The surface this binder covers is a short helix and its neighbouring loops on a cytochrome c domain-containing protein from Bacteroidota, where greasy side chains lie among positively charged ones. The binder is a nanobody, numbered sequentially along its chain rather than by an antibody scheme. No binding was measured; every structure and outcome here is a computer prediction.

The target: MRFIIIVLCGILIFSSCRNKSKQKNDTVSDNMFMAEVSRVYGFKCAICHGKEGVSVIKTAPNLTESQMTLEERIAIIKYGKTSMPPQKDVLDAKTIKGLALYIERFK

The starting nanobody: QVQLVESGGGLVQAGGSLRLSCAASGYTSSIFGVGWFRQAPGKEREGVAAMEWIGGYALYADSVKGRFTISRDKGKNTVYLQMDSLKPEDTATYYCAALPDLGGGDFDWHWGQGTQVTVSS

Each step changes the nanobody and compares it with the reference, the best design so far.

Would you keep a variant with E52Y and D106L, or drop it? Drop it; predicted binding suffers badly. Glu52 in CDR2 and Asp106 in CDR3 form salt bridges with target Lys44 and Lys51, which neither uncharged replacement can do. The variant has no reliable pose, and the two effects cannot be separated.

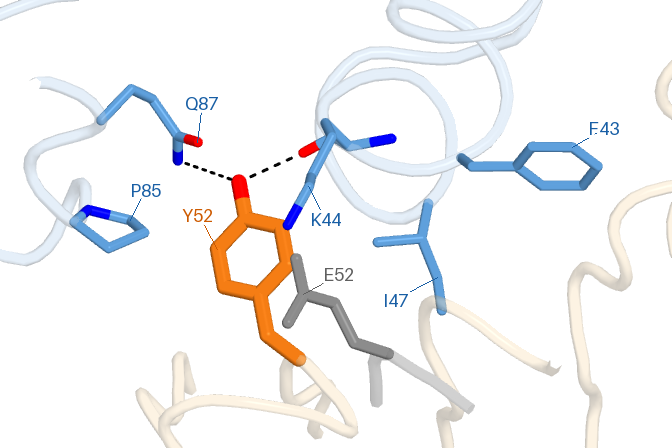
E52Y near target Phe43, Lys44 and Ile47, with the old side chain gray, the new one orange and target residues blue. Here and below, any dashes link polar atoms that lie close in one sampled model; the discussion ignores those that don't recur across predictions.

Suppose L99I, F107Y and W109I were present. Would this be a poorer binder? Yes, a far poorer one is predicted. These CDR3 residues form a hydrophobic cover over target Tyr41, Gly42, Ala46, Ile47 and Val56. Reshaping them together may spoil the fit, and no dependable pose emerges.

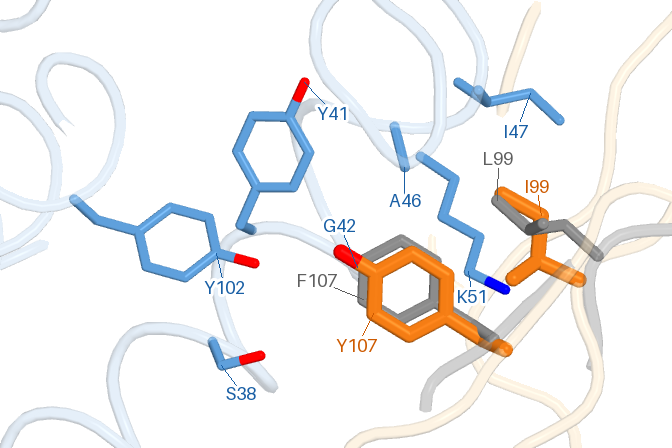
F107Y and L99I near target Tyr41, Ala46, Ile47 and Lys51.

Could you tell me whether G33S improves affinity? No, predicted affinity drops sharply. Gly33 in CDR1 only grazes target Ile47, yet with serine the complex cannot be placed reliably. Perhaps a side chain has no room, or the loop needs glycine's flexibility.

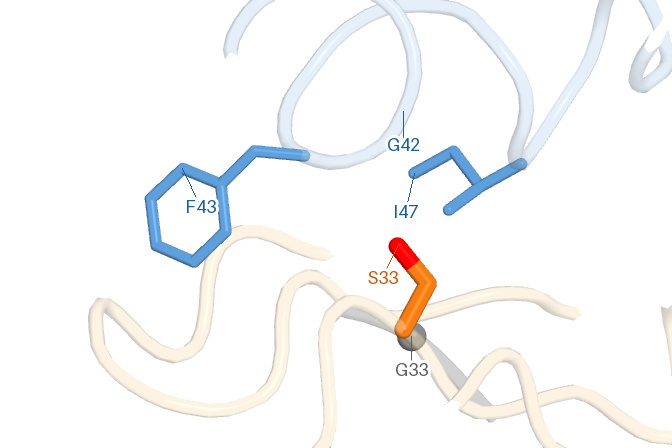
G33S near target Gly42, Phe43 and Ile47.

Would you keep or drop Y57F with P100V? Keep it; modelled binding improves, and this becomes the reference. In CDR2, Phe57 gives up tyrosine's hydrogen bond to the backbone of target Ser83, resting against that residue and Pro85 instead. Position 100 in CDR3 has no lasting contact before or after. Binder Ala50 takes up packing on target Ile47 as Glu52 loses it. Neither change can be credited alone.

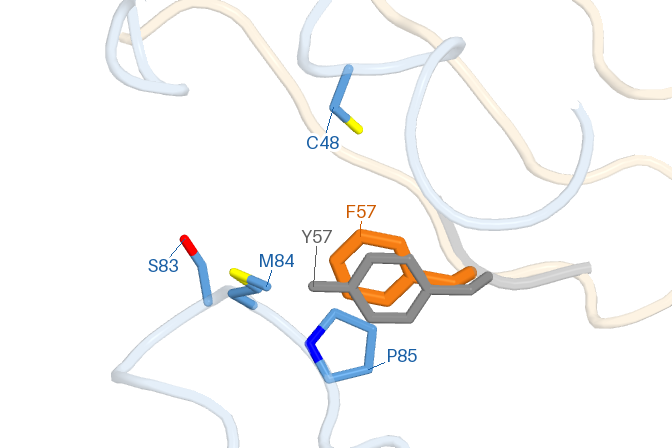
Y57F near target Ser83, Met84 and Pro85.

Suppose F32L and F57L were present. Would binding be weaker? Yes, much weaker in the prediction. Leu32 in CDR1 keeps target Phe43 but loses Gly42, while Leu57 lets go of Ser83 and Pro85. Leucine is greasy too, but apparently lacks the reach of a flat ring.

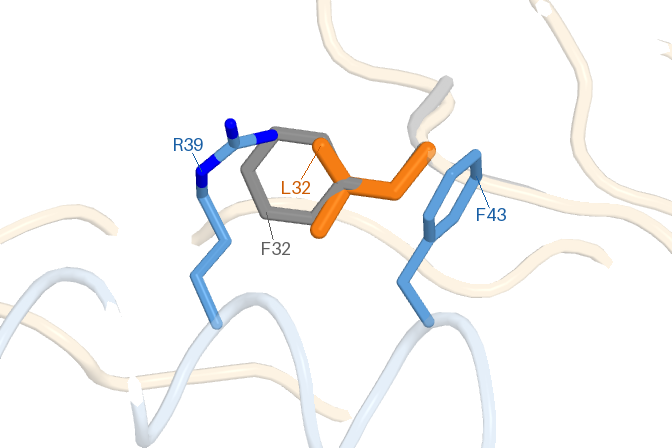
F32L near target Arg39 and Phe43, with the old binder laid onto the new pose.

Do G104A and D108Y together improve affinity? No, computed affinity drops. In CDR3, Gly104 brushes target Ala35 and Asp108 brushes Lys51; neither replacement holds a contact. Such faint losses hardly explain the result.

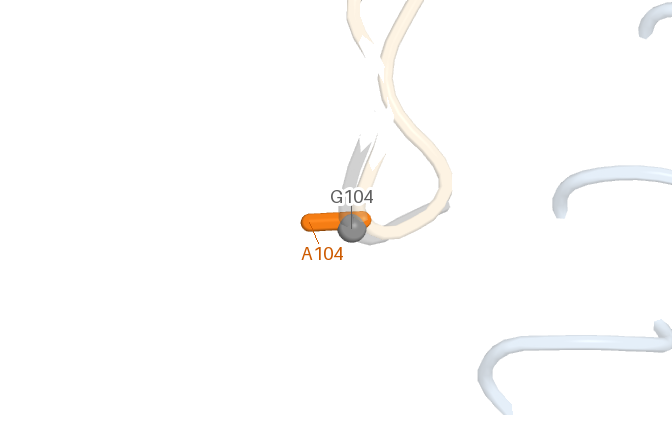
G104A, with no target residue close enough to be drawn.

Would you keep or drop A50G? Either way; predicted binding hardly shifts, so the reference stays. Without its methyl group, this CDR2 residue stops packing on target Ile47 and merely skims it and Ile57. A new backbone hydrogen bond between framework Gly47 and target Val56 may compensate.

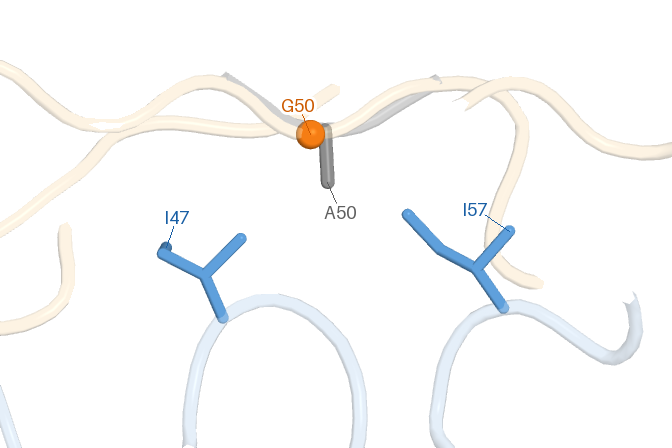
A50G near target Ile47 and Ile57.

Suppose the binder carried L59S, D101E and F107I. Would it be poorer? Yes, it is expected to be far poorer. Small, polar Ser59 in CDR2 loosens leucine's hold on target Cys48, Ile57 and Thr59. Ile107 retains Lys51 but leaves Tyr41, Gly42 and Ala46, and nearby Gly105 and Asp106 lose their bonds to target Ser38 and Lys51. The longer Glu101 gains a salt bridge with target Arg39, but the lost interactions seem to outweigh it.

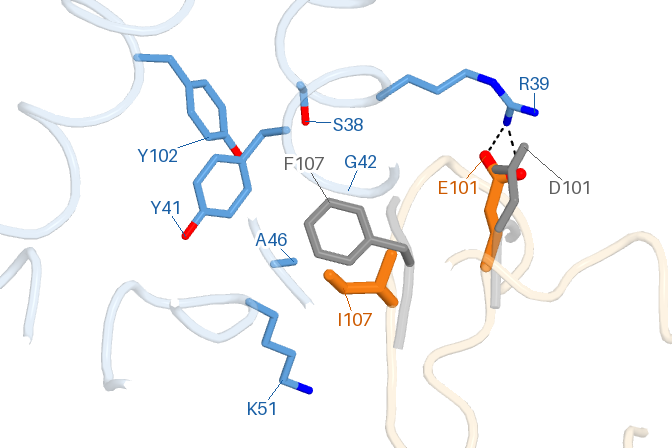
F107I and D101E near target Arg39, Tyr41, Ala46 and Lys51.

Could you tell me whether F32D, V34I and W109F raise affinity? No, modelled affinity falls steeply. Ile34 in CDR1 grazes target Ile47 as valine does, and Phe109 preserves packing on Ile47 and Val56. Asp32 loses target Gly42 and sets a charge against hydrophobic Phe43, making it a plausible but unproven cause.

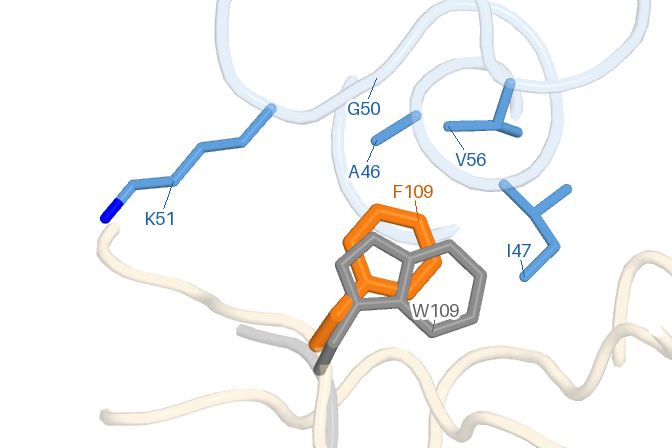
W109F near target Ala46, Ile47 and Val56.

Would you keep or drop F32N with F107W? Drop it; predicted binding suffers greatly. Asn32 keeps target Phe43 but loses Gly42. The bulkier Trp107 still holds Tyr41, Gly42 and Lys51 but trades Ala46 for Ser38, and binder Leu59 slips off target Ile57. Extra ring area does not rescue this pair.

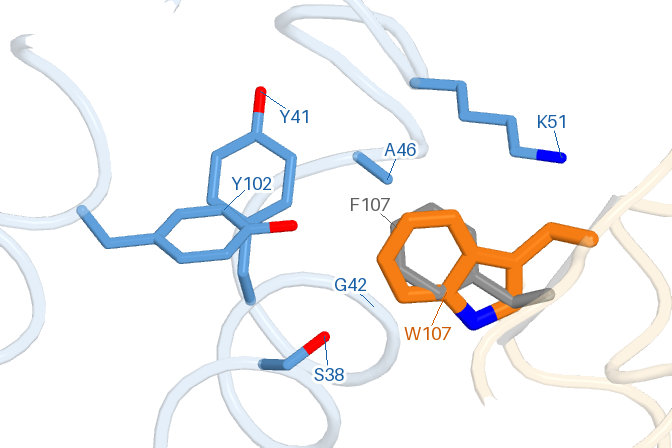
F107W near target Ser38, Tyr41, Gly42 and Lys51.

Suppose G33S, L99H and G105S were present. Would binding weaken? Yes, severely by prediction. Histidine brings polarity where Leu99 covers target Ala46 and Ile47, and serine may constrain Gly105, whose backbone bonds to target Ser38. No trustworthy pose results, but G33S does that alone, so the others cannot be judged.

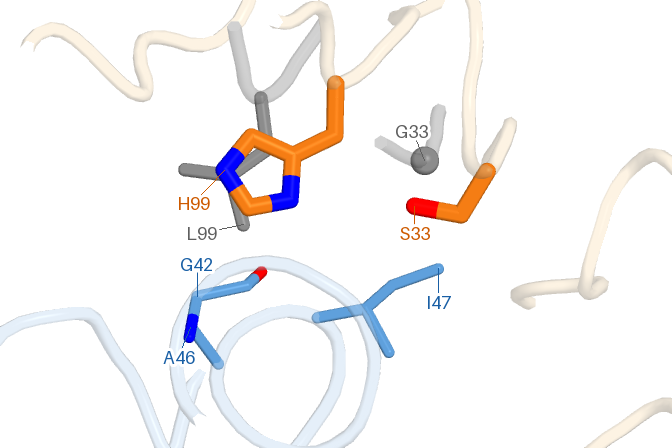
L99H and G33S near target Gly42, Ala46 and Ile47.

Does G33Y improve affinity? No, computed affinity plunges. The light touch on target Ile47 gives way to an uncertain pose. With both small serine and large tyrosine faring badly, the position probably needs to stay free of a side chain.

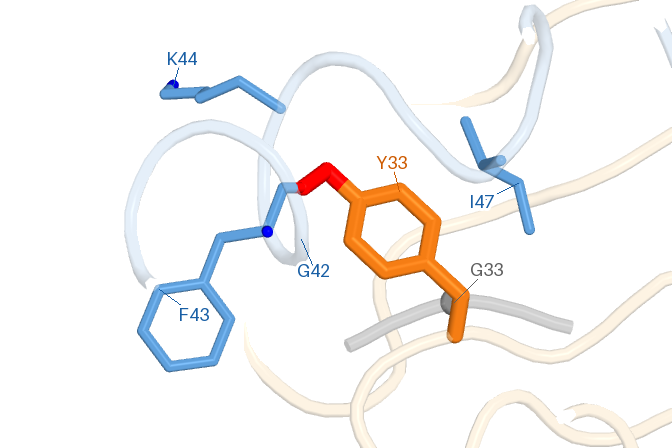
G33Y near target Phe43, Lys44 and Ile47.

Would you keep or drop V34I, F107Y and W109L together? Drop them; modelled binding suffers. Ile34 again just grazes target Ile47. Tyr107 retains Gly42, Ala46 and Lys51 but loses Tyr41, and Leu109 no longer reaches Ile47 or Val56. A thinner hydrophobic cover is the likely cost.

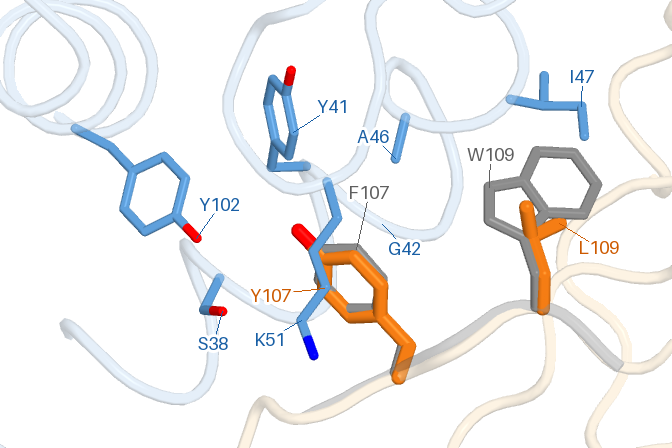
F107Y and W109L near target Tyr41, Ala46, Ile47 and Lys51.

Suppose CDR2 carried M51Y, E52Q and G55S. Would this be a poorer binder? No, a better one is predicted, and it becomes the reference. Neutral Gln52 exchanges the salt bridge with target Lys44 for a hydrogen bond to its backbone, and packs on both Lys44 and Ile47. Position 51 still only brushes target Ile47, position 55 stays out of steady contact, and Leu59 loses target Ile57. Glutamine's amide, which can donate a hydrogen bond, offers a likely explanation, though it is not tested alone.

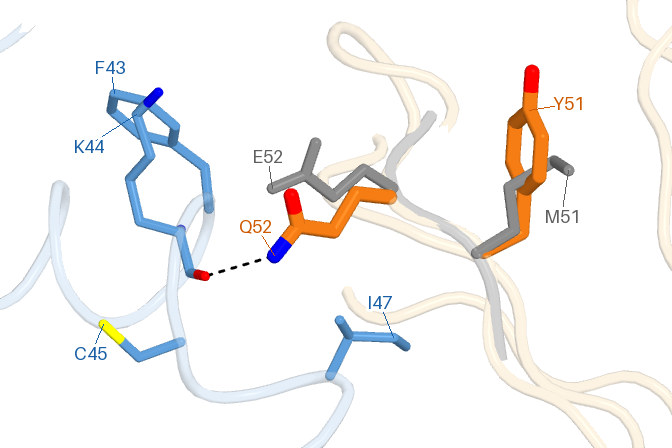
E52Q and M51Y near target Phe43, Lys44 and Ile47.

Could you tell me whether F32Y, L99R and F107Y improve affinity? No, predicted affinity drops a long way. Tyr32 keeps Phe43 but loses Arg39 and Gly42 on the target helix, and Tyr107 is reduced to glancing contacts. Arg99 still packs on target Ala46 and Ile47 but brings charge to a greasy spot. Binder Ala50 and Gly105 also lose their contacts. The added polarity may unseat the loops.

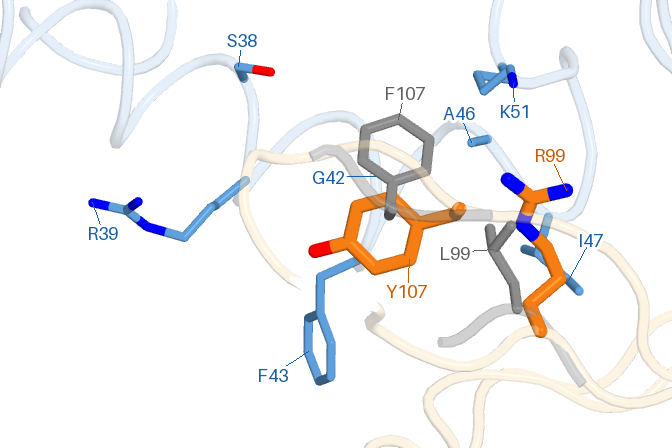
F107Y and L99R near target Gly42, Ala46, Ile47 and Lys51.

Would you keep or drop S55G, F57Y and D106R together? Either way; computed binding is about level, and the reference stays. Position 55 remains out of contact, while Tyr57 regains its hydrogen bond to target Ser83. Arg106 loses the salt bridge with target Lys51, and Phe107 its backbone bond there. Binder Asp108 now pairs with that lysine, which may cushion the charge reversal.

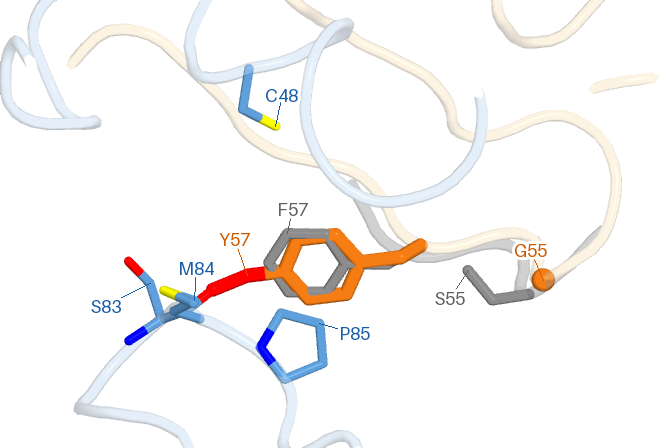
F57Y and S55G near target Ser83, Met84 and Pro85.

Suppose Q52N, G104R and W109E were present. Would binding be poorer? Yes, far poorer in the model. Asparagine shortens the side chain that reaches target Lys44 and Ile47, arginine adds bulk near Ala35, and glutamate replaces the ring covering Ile47 and Val56 with a charge. Without a reliable pose, any of these could be responsible.

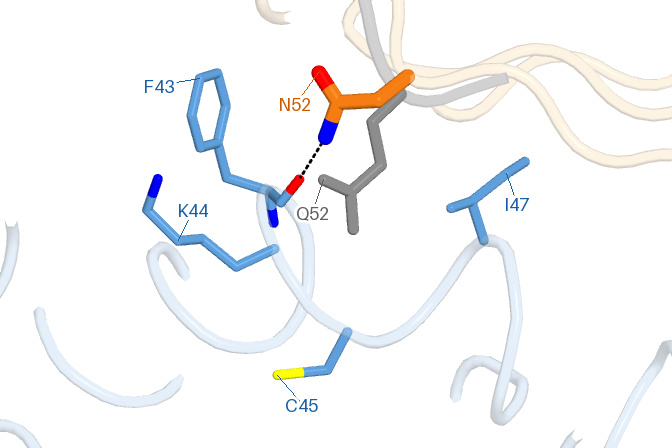
Q52N near target Phe43, Lys44 and Ile47.

Does G35N improve affinity? Yes, predicted affinity rises, making this the reference. Gly35 in CDR1 only skims target Ile47, whereas asparagine hydrogen-bonds to its backbone. Framework Gly47 also gains a backbone bond with target Val56, and Gln52 moves its hydrogen bond from the backbone of target Lys44 to that of Phe43. The amide seems to fill spare room while satisfying a polar group.

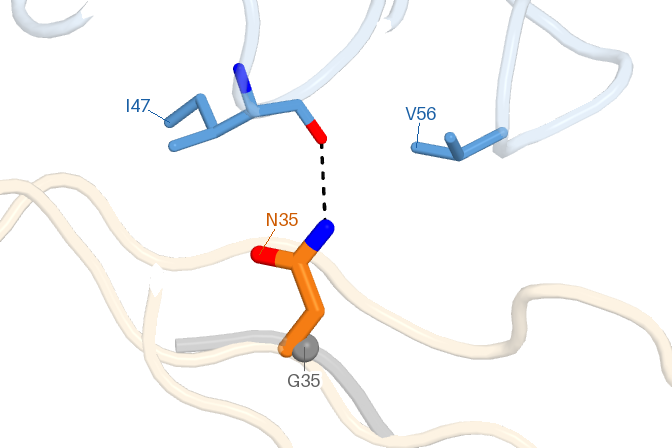
G35N near target Ile47 and Val56.

That design is the best overall, carrying G35N, M51Y, E52Q, G55S, Y57F and P100V. It is predicted to bind far better than the start, with a confidently modelled interface.

The final nanobody: QVQLVESGGGLVQAGGSLRLSCAASGYTSSIFGVNWFRQAPGKEREGVAAYQWISGFALYADSVKGRFTISRDKGKNTVYLQMDSLKPEDTATYYCAALVDLGGGDFDWHWGQGTQVTVSS

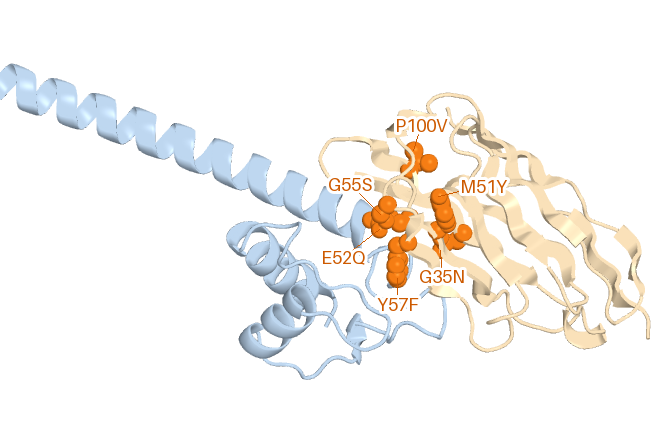
The final complex, with the target pale blue, the binder pale orange and side chains that differ from the start as orange spheres.

The predictions favor a hydrophobic enclosure for target Ile47 and Val56, supplied by Leu99, Trp109 and framework Phe37, with Leu59 on target Cys48 and Thr59. They favor phenylalanine at binder positions 32 and 107 against the target helix, and either phenylalanine or tyrosine at 57 against target Pro85. Neutral amides at 35 and 52 suit the target backbone at Ile47 and Phe43. At the edges, Asp101 and Asp106 meet target Arg39 and Lys51, though Asp108 can apparently stand in at the lysine.

They disfavor replacing Gly33, the clearest warning because those changes are tested alone. Shrinking the aromatic residues or adding polarity to the hydrophobic cover also looks best avoided, although that evidence comes from combined changes.